Designing a minibinder for a DUF934 protein

How can a small helical protein cover a surface that mixes exposed hydrocarbon with charges of both signs? This site on a DUF934 domain-containing protein from Cellvibrionales sets aromatic rings and small residues among arginines and aspartates, so a binder must match shape without burying polar groups unpartnered. All structures and binding effects here are computed and would need confirming by experiment.

Target sequence: MPKLIKNNAAQDNSWVTIADQEGLAKADLANGKYLVPLELWQQNTELHNANIGVWLNGDTNPSLLTQQLKSAPAIAIEFSAFADGRGFSLARILREDCDFSGELQATGEYMQDQLYYLKRCGFDAFAVPDDANIDSMLASLQDFTNNYQASHDEPRPLFRRR

Starting binder, 80 residues: MLREEIEEELREIAKEVIEKAEEYGPENLSLEILMGMFVGMARKFFEENGYDLEDEEYREIYEEAKESFEKFAETYLEYQ

In silico complex, binder last:
Amino acid sequence: MPKLIKNNAAQDNSWVTIADQEGLAKADLANGKYLVPLELWQQNTELHNANIGVWLNGDTNPSLLTQQLKSAPAIAIEFSAFADGRGFSLARILREDCDFSGELQATGEYMQDQLYYLKRCGFDAFAVPDDANIDSMLASLQDFTNNYQASHDEPRPLFRRR
Amino acid sequence: MLREEIEEELREIAKEVIEKAEEYGPENLSLEILMGMFVGMARKFFEENGYDLEDEEYREIYEEAKESFEKFAETYLEYQ
């Protein structure tokens, strides 16, 4: 059973990802919870309901992120294995520019050590790999002392552009 | 496993993070983005080379690199 970490606890991840138009046409949308690619969601207003969320990845054009997304119950951003910073940036755009307040899920290839920074970019749900240590992930999200303390007392370093 | 060699690779990772982040546009950068990218790439590097963070020396190197990059990133963002 796929797991999701949300609200400082593990729960079942009931979201099923739809990959394309063919998958959308075959899905039993009345009986389940689905994540649909952004452009398909935008093109099909009948999908705008509590059981249909939106799926993005790092290749998503940021200009497609509009206030319309506030109505989505969840948005998932899928990451590559190489710490694709585009996913972090899309999350920030959703929270700051689109005022999205729903569930924002990180999925795909991310490392446990990134969880704090993902959370600070706006993620509040984390898809758990089947063999991951859930307790360890929860501890990482709860223990901000594992991150370097920001030195707000420290003056700005003297470094300049080269 | 020479400490200096690991530290040099982590500095190359830091340069790669900045180069990739600049491709996103300066208005889309934040400390959280830069740190998330650095941590992901650094941890992948450690895993690929068998540098287990349960080993105290590897953990020290990793944590020092995170702190150093964080301070650099704060300055970098302030003067953009």

Each step alters the current lead, the best binder so far, and is judged against it. Simultaneous substitutions share the outcome.

Step 1 makes p.Glu63Leu and p.Ala65Tyr in the binder's third helix, where neither original residue steadily touches the target. Is the pair affinity-enhancing, affinity-reducing or affinity-neutral?

Prediction: affinity-reducing. The binder shifts, but neither new side chain finds a lasting partner, so the contacts leave the loss unexplained.

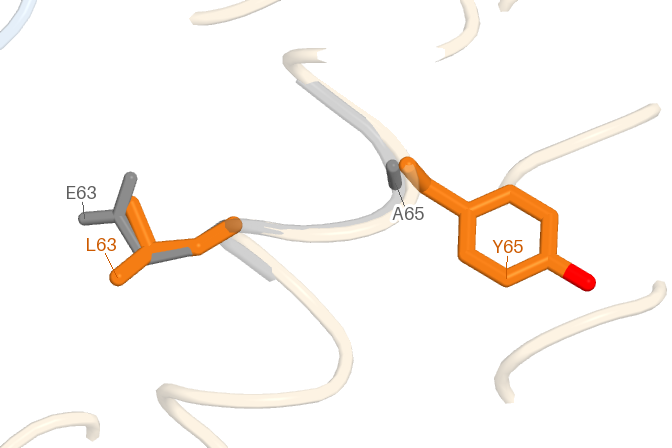
Substitutions p.Glu63Leu and p.Ala65Tyr, with the old binder overlaid on the new pose and no target residue near enough to draw; close-ups show old side chains gray, new ones orange and target residues blue. The close-ups each come from a single predicted structure, whose polar contacts are dashed; the discussion ignores those that don't recur across predictions.

Step 2 makes p.Glu64Ser and p.Lys71Leu, also at third-helix positions without stable target contacts. Would this be a gain or a loss for binding?

Prediction: neither. Both positions stay unengaged, although the binder moves and its Ser30 gains a hydrogen bond to target Arg92. The starting design remains the lead.

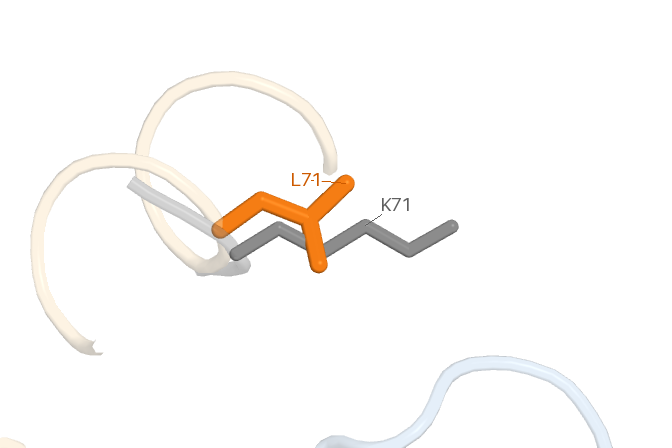
Substitution p.Lys71Leu, with no target residue within drawing range.

Step 3 combines p.Glu32Lys and p.Glu64Asp. Binder Glu32, in the second helix, forms a salt bridge with target Arg120, while Glu64 has no regular partner. Will the binder engage more strongly?

Prediction: no, far less strongly. No reliable bound arrangement emerges. Placing a positive lysine beside the target's arginine is the likelier cause.

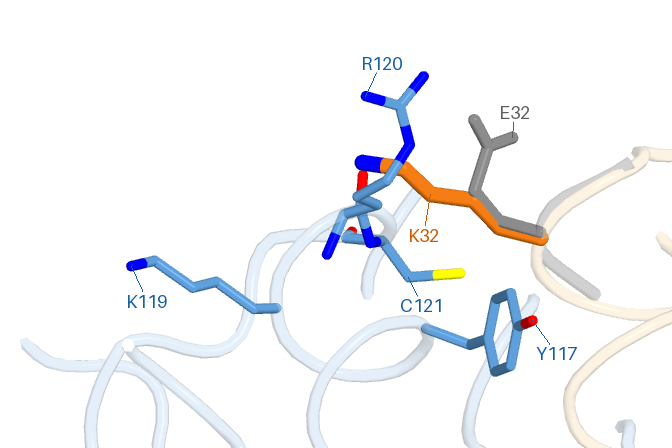
Substitution p.Glu32Lys, overlaid on the earlier pose near target Tyr117, Lys119, Arg120 and Cys121.

Step 4 pairs p.Leu29Val with p.Arg43Leu. The binder's loop residue Leu29 grazes target Arg92, and its second-helix Arg43 forms a salt bridge with target Asp113. Is the effect enhancing, neutral or detrimental?

Prediction: strongly detrimental. The binder's placement becomes uncertain. Leucine cannot balance the aspartate's charge, which may explain much of the loss.

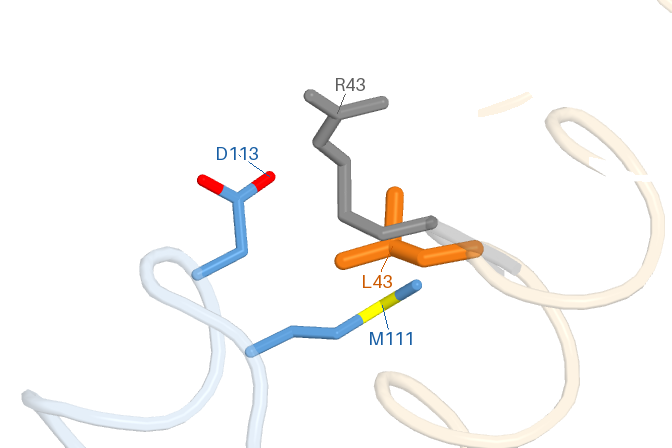
Substitution p.Arg43Leu with target Met111 and Asp113.

Step 5 introduces p.Ser30Ile and p.Lys66Thr. Binder Ser30, in the loop, rests against target Arg92, and third-helix Lys66 brushes target Tyr117. Does this give better affinity than the current lead?

Prediction: yes, better affinity, and both substitutions are kept. The binder repositions, with Ile30 against Arg92 and Thr66 making no lasting contact. Isoleucine may cover the hydrocarbon stem of the arginine better than serine does.

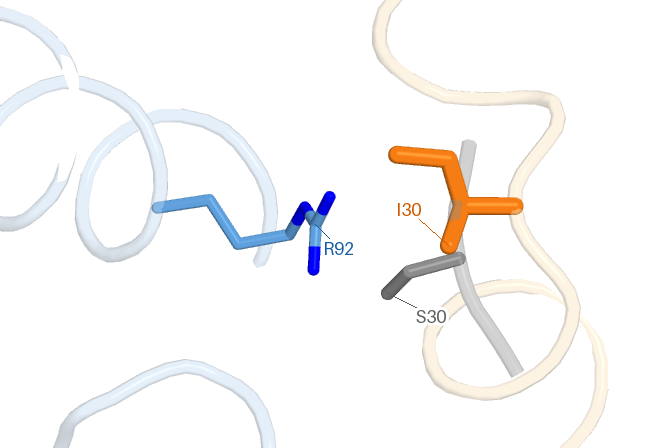
Substitution p.Ser30Ile with target Arg92.

Step 6 makes p.Leu31Ile and p.Arg43Glu in the second helix. Binder Leu31 has no steady partner; Arg43 now lies against target Met111 while pairing with Asp113. Are these changes affinity-enhancing, affinity-reducing or affinity-neutral?

Prediction: sharply affinity-reducing. Ile31 remains unengaged, and Glu43 puts a negative charge beside Asp113, probably repelling it. As the binder shifts, its Ile33 leaves target Phe88 and Ser89, and new contacts elsewhere fail to compensate.

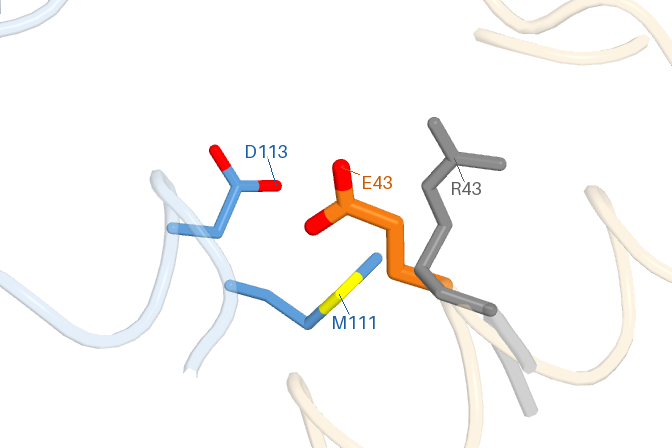
Substitution p.Arg43Glu with target Met111 and Asp113.

Step 7 makes only p.Glu32Phe, replacing the binder's salt-bridge partner for target Arg120 with an aromatic ring. Is that a gain or a loss?

Prediction: a loss. Phe32 touches target Tyr116, Tyr117 and Arg120, but the broader contact apparently cannot repay the missing charge pair. Together with the lysine variant, this suggests that the position needs an acid.

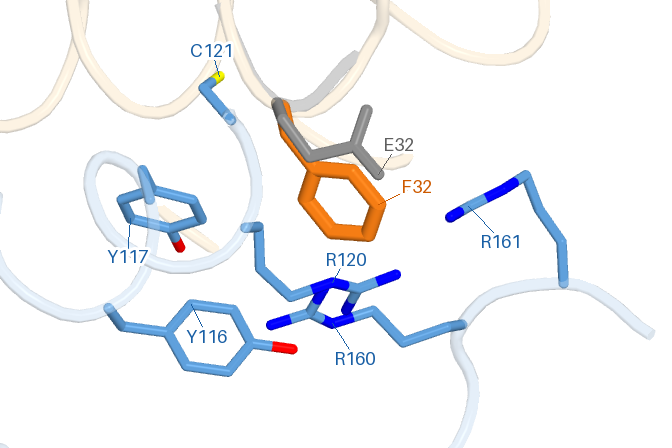
Substitution p.Glu32Phe among target Tyr116, Tyr117, Arg120 and Cys121.

Step 8 joins p.Leu31Val, at an unengaged binder position, with p.Arg43Lys, at the one facing target Met111 and Asp113. Will binding be stronger?

Prediction: no, weaker. Val31 finds no partner, and Lys43 preserves the salt bridge. The binder nevertheless moves, its Val39 leaving target Gln114 while Glu32 reaches target Tyr117. Arginine's reach and broad hydrogen-bonding head may matter beyond its charge, though valine, a poorer helix former than leucine, could also be responsible.

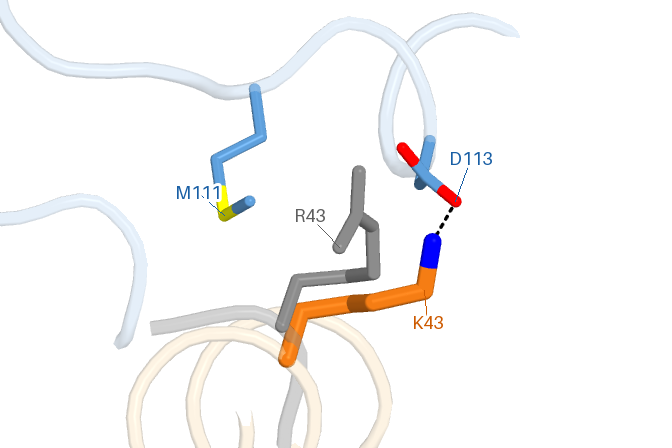
Substitution p.Arg43Lys with target Met111 and Asp113.

Step 9 makes p.Gly40Ala and p.Thr75Glu. Binder Gly40, in the second helix, only skims target Phe82, Met111 and Gln114; third-helix Thr75 has no stable contact. Is the effect enhancing, neutral or detrimental?

Prediction: strongly enhancing, and the lead takes both substitutions. In an adjusted pose, Ala40 settles against Phe82 and Gln114, while Glu75 stays unengaged. The added methyl plausibly fills a small gap and steadies the helix, although its contribution is not tested alone.

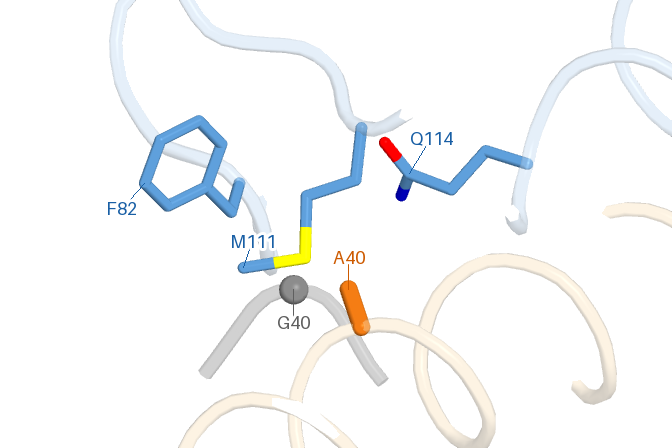
Substitution p.Gly40Ala with target Phe82, Met111 and Gln114.

Step 10 makes p.Ile33Thr in the second helix, where the binder's isoleucine lies against target Gly85, Phe88 and Ser89. Does affinity improve on the current lead?

Prediction: yes, it improves, and threonine is carried forward. Thr33 gives up Phe88 but stays against Gly85 and hydrogen-bonds to Ser89. A smaller branched side chain with a hydroxyl seems to suit this partly polar spot. Elsewhere, binder Glu27 reaches target Pro62, Ala40 trades target Gln114 for Met111, and Val39 leaves target Tyr117.

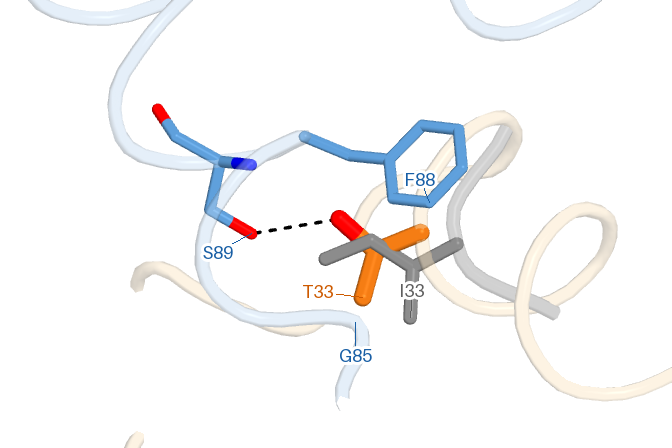
Substitution p.Ile33Thr with target Gly85, Phe88 and Ser89.

Step 11 combines p.Asn28Tyr and p.Glu67Ala. The binder's loop Asn28 hydrogen-bonds to target Ser89, and its third-helix Glu67 touches target Phe159. Is the combination affinity-enhancing, affinity-reducing or affinity-neutral?

Prediction: affinity-neutral, so the lead stands. Tyr28 trades the hydrogen bond for contact with target Pro62, Arg86 and Ser89, and Ala67 meets target His152 and Pro155. Target Arg156 pairs with binder Glu7 but also nears the like-charged binder Arg3. Gains and losses may cancel.

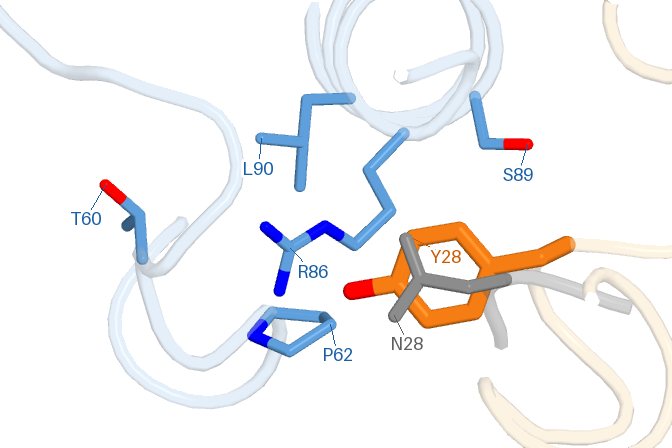
Substitution p.Asn28Tyr near target Pro62, Arg86 and Ser89.

Step 12 makes p.Met41Lys, at a second-helix position touching target Ala83. Would this be a gain or a loss?

Prediction: neither, and methionine stays. Lys41 retains the contact, and binder Ala40 joins it. Lysine's hydrocarbon stem can presumably stand in for methionine here.

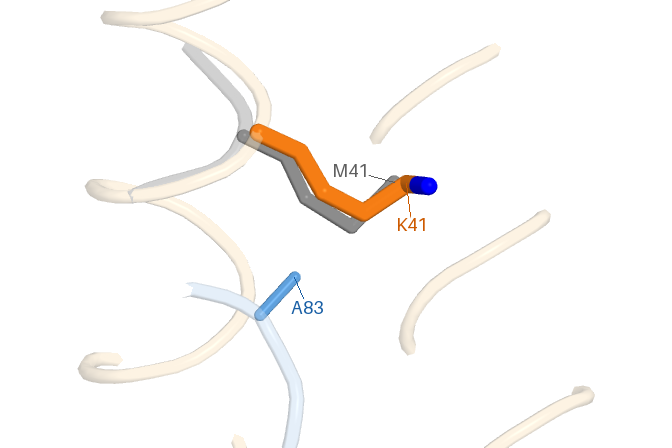
Substitution p.Met41Lys with target Ala83.

Step 13 pairs p.Arg11Leu with p.Leu31Glu. Binder Arg11, in the first helix, has no consistent partner, and Leu31 now lightly touches target Arg120. Will the binder engage more strongly?

Prediction: no, about as strongly. Leu11 stays unengaged, while Glu31 forms a salt bridge with Arg120. Since binder Glu32 already pairs with that arginine, another acid may add little.

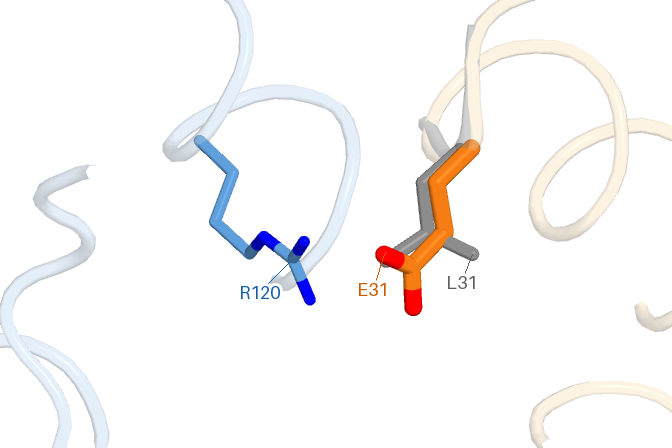
Substitution p.Leu31Glu with target Arg120.

Step 14 makes p.Tyr24Trp and p.Leu31Glu. The binder's first-helix Tyr24 leans on target Arg86, and Leu31 again just reaches target Arg120. Is the effect enhancing, neutral or detrimental?

Prediction: neutral, and neither is kept. Trp24 spans target Asp84 and Arg86, Glu31 pairs with Arg120, and the second helix picks up further contacts. A wider interface need not improve predicted affinity.

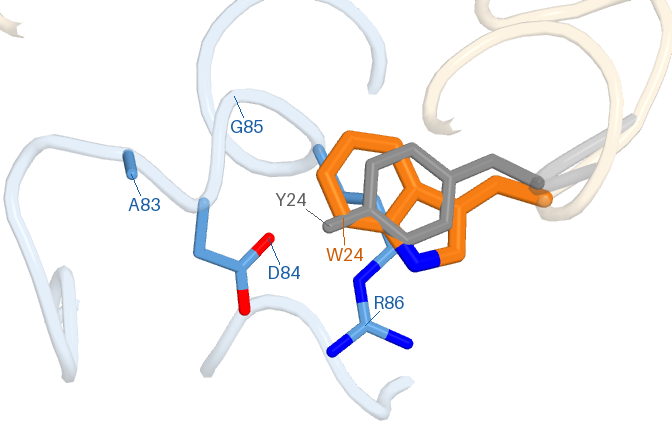
Substitution p.Tyr24Trp beside target Ala83, Asp84, Gly85 and Arg86.

Step 15 makes p.Met35Trp and p.Tyr62Arg. Binder Met35, in the second helix, rests on target Tyr117, and third-helix Tyr62 hydrogen-bonds to target Asp113. Does this give better affinity than the current lead?

Prediction: no, much poorer affinity. Trp35 still touches Tyr117, but Arg62 finds no steady partner despite its complementary charge. Binder Val39 and Ala40 lose target Gln114 and Met111, respectively. The missing hydrogen bond, crowding by tryptophan, or both could be responsible.

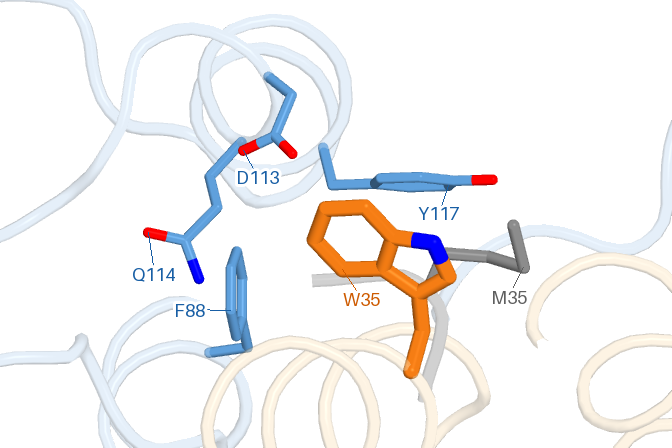
Substitution p.Met35Trp with target Phe88, Asp113, Gln114 and Tyr117.

The best design comes from step 10 and carries p.Ser30Ile, p.Ile33Thr, p.Gly40Ala, p.Lys66Thr and p.Thr75Glu. It is predicted to bind far better than the starting design, through a confidently modelled interface.

Final binder: MLREEIEEELREIAKEVIEKAEEYGPENLILETLMGMFVAMARKFFEENGYDLEDEEYREIYEEATESFEKFAEEYLEYQ

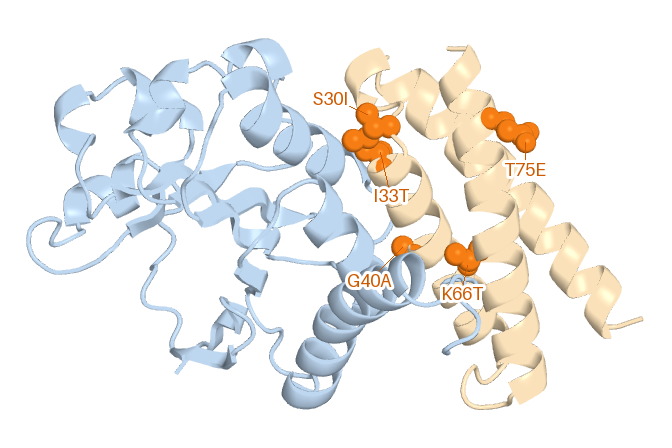
The final complex, with the target pale blue, the binder pale orange and side chains that differ from the start as orange spheres.

For this target, the predictions favor a binder whose second helix carries the interface, with glutamate at 32 facing target Arg120 and arginine at 43 facing target Asp113. Between them, they favor a small hydroxyl-bearing residue at 33 for target Ser89 and, on evidence from a paired change, alanine at 40 against target Phe82 and Met111. Also from paired changes, they support a hydrophobic side chain at 30 beside target Arg92 and keeping binder Met35 and Tyr62.

Binder positions 24, 28 and 41 appear more tolerant. The predictions argue against removing or reversing the charges at 32 and 43, assuming lysine can replace arginine, or adding bulk merely to touch more of the target.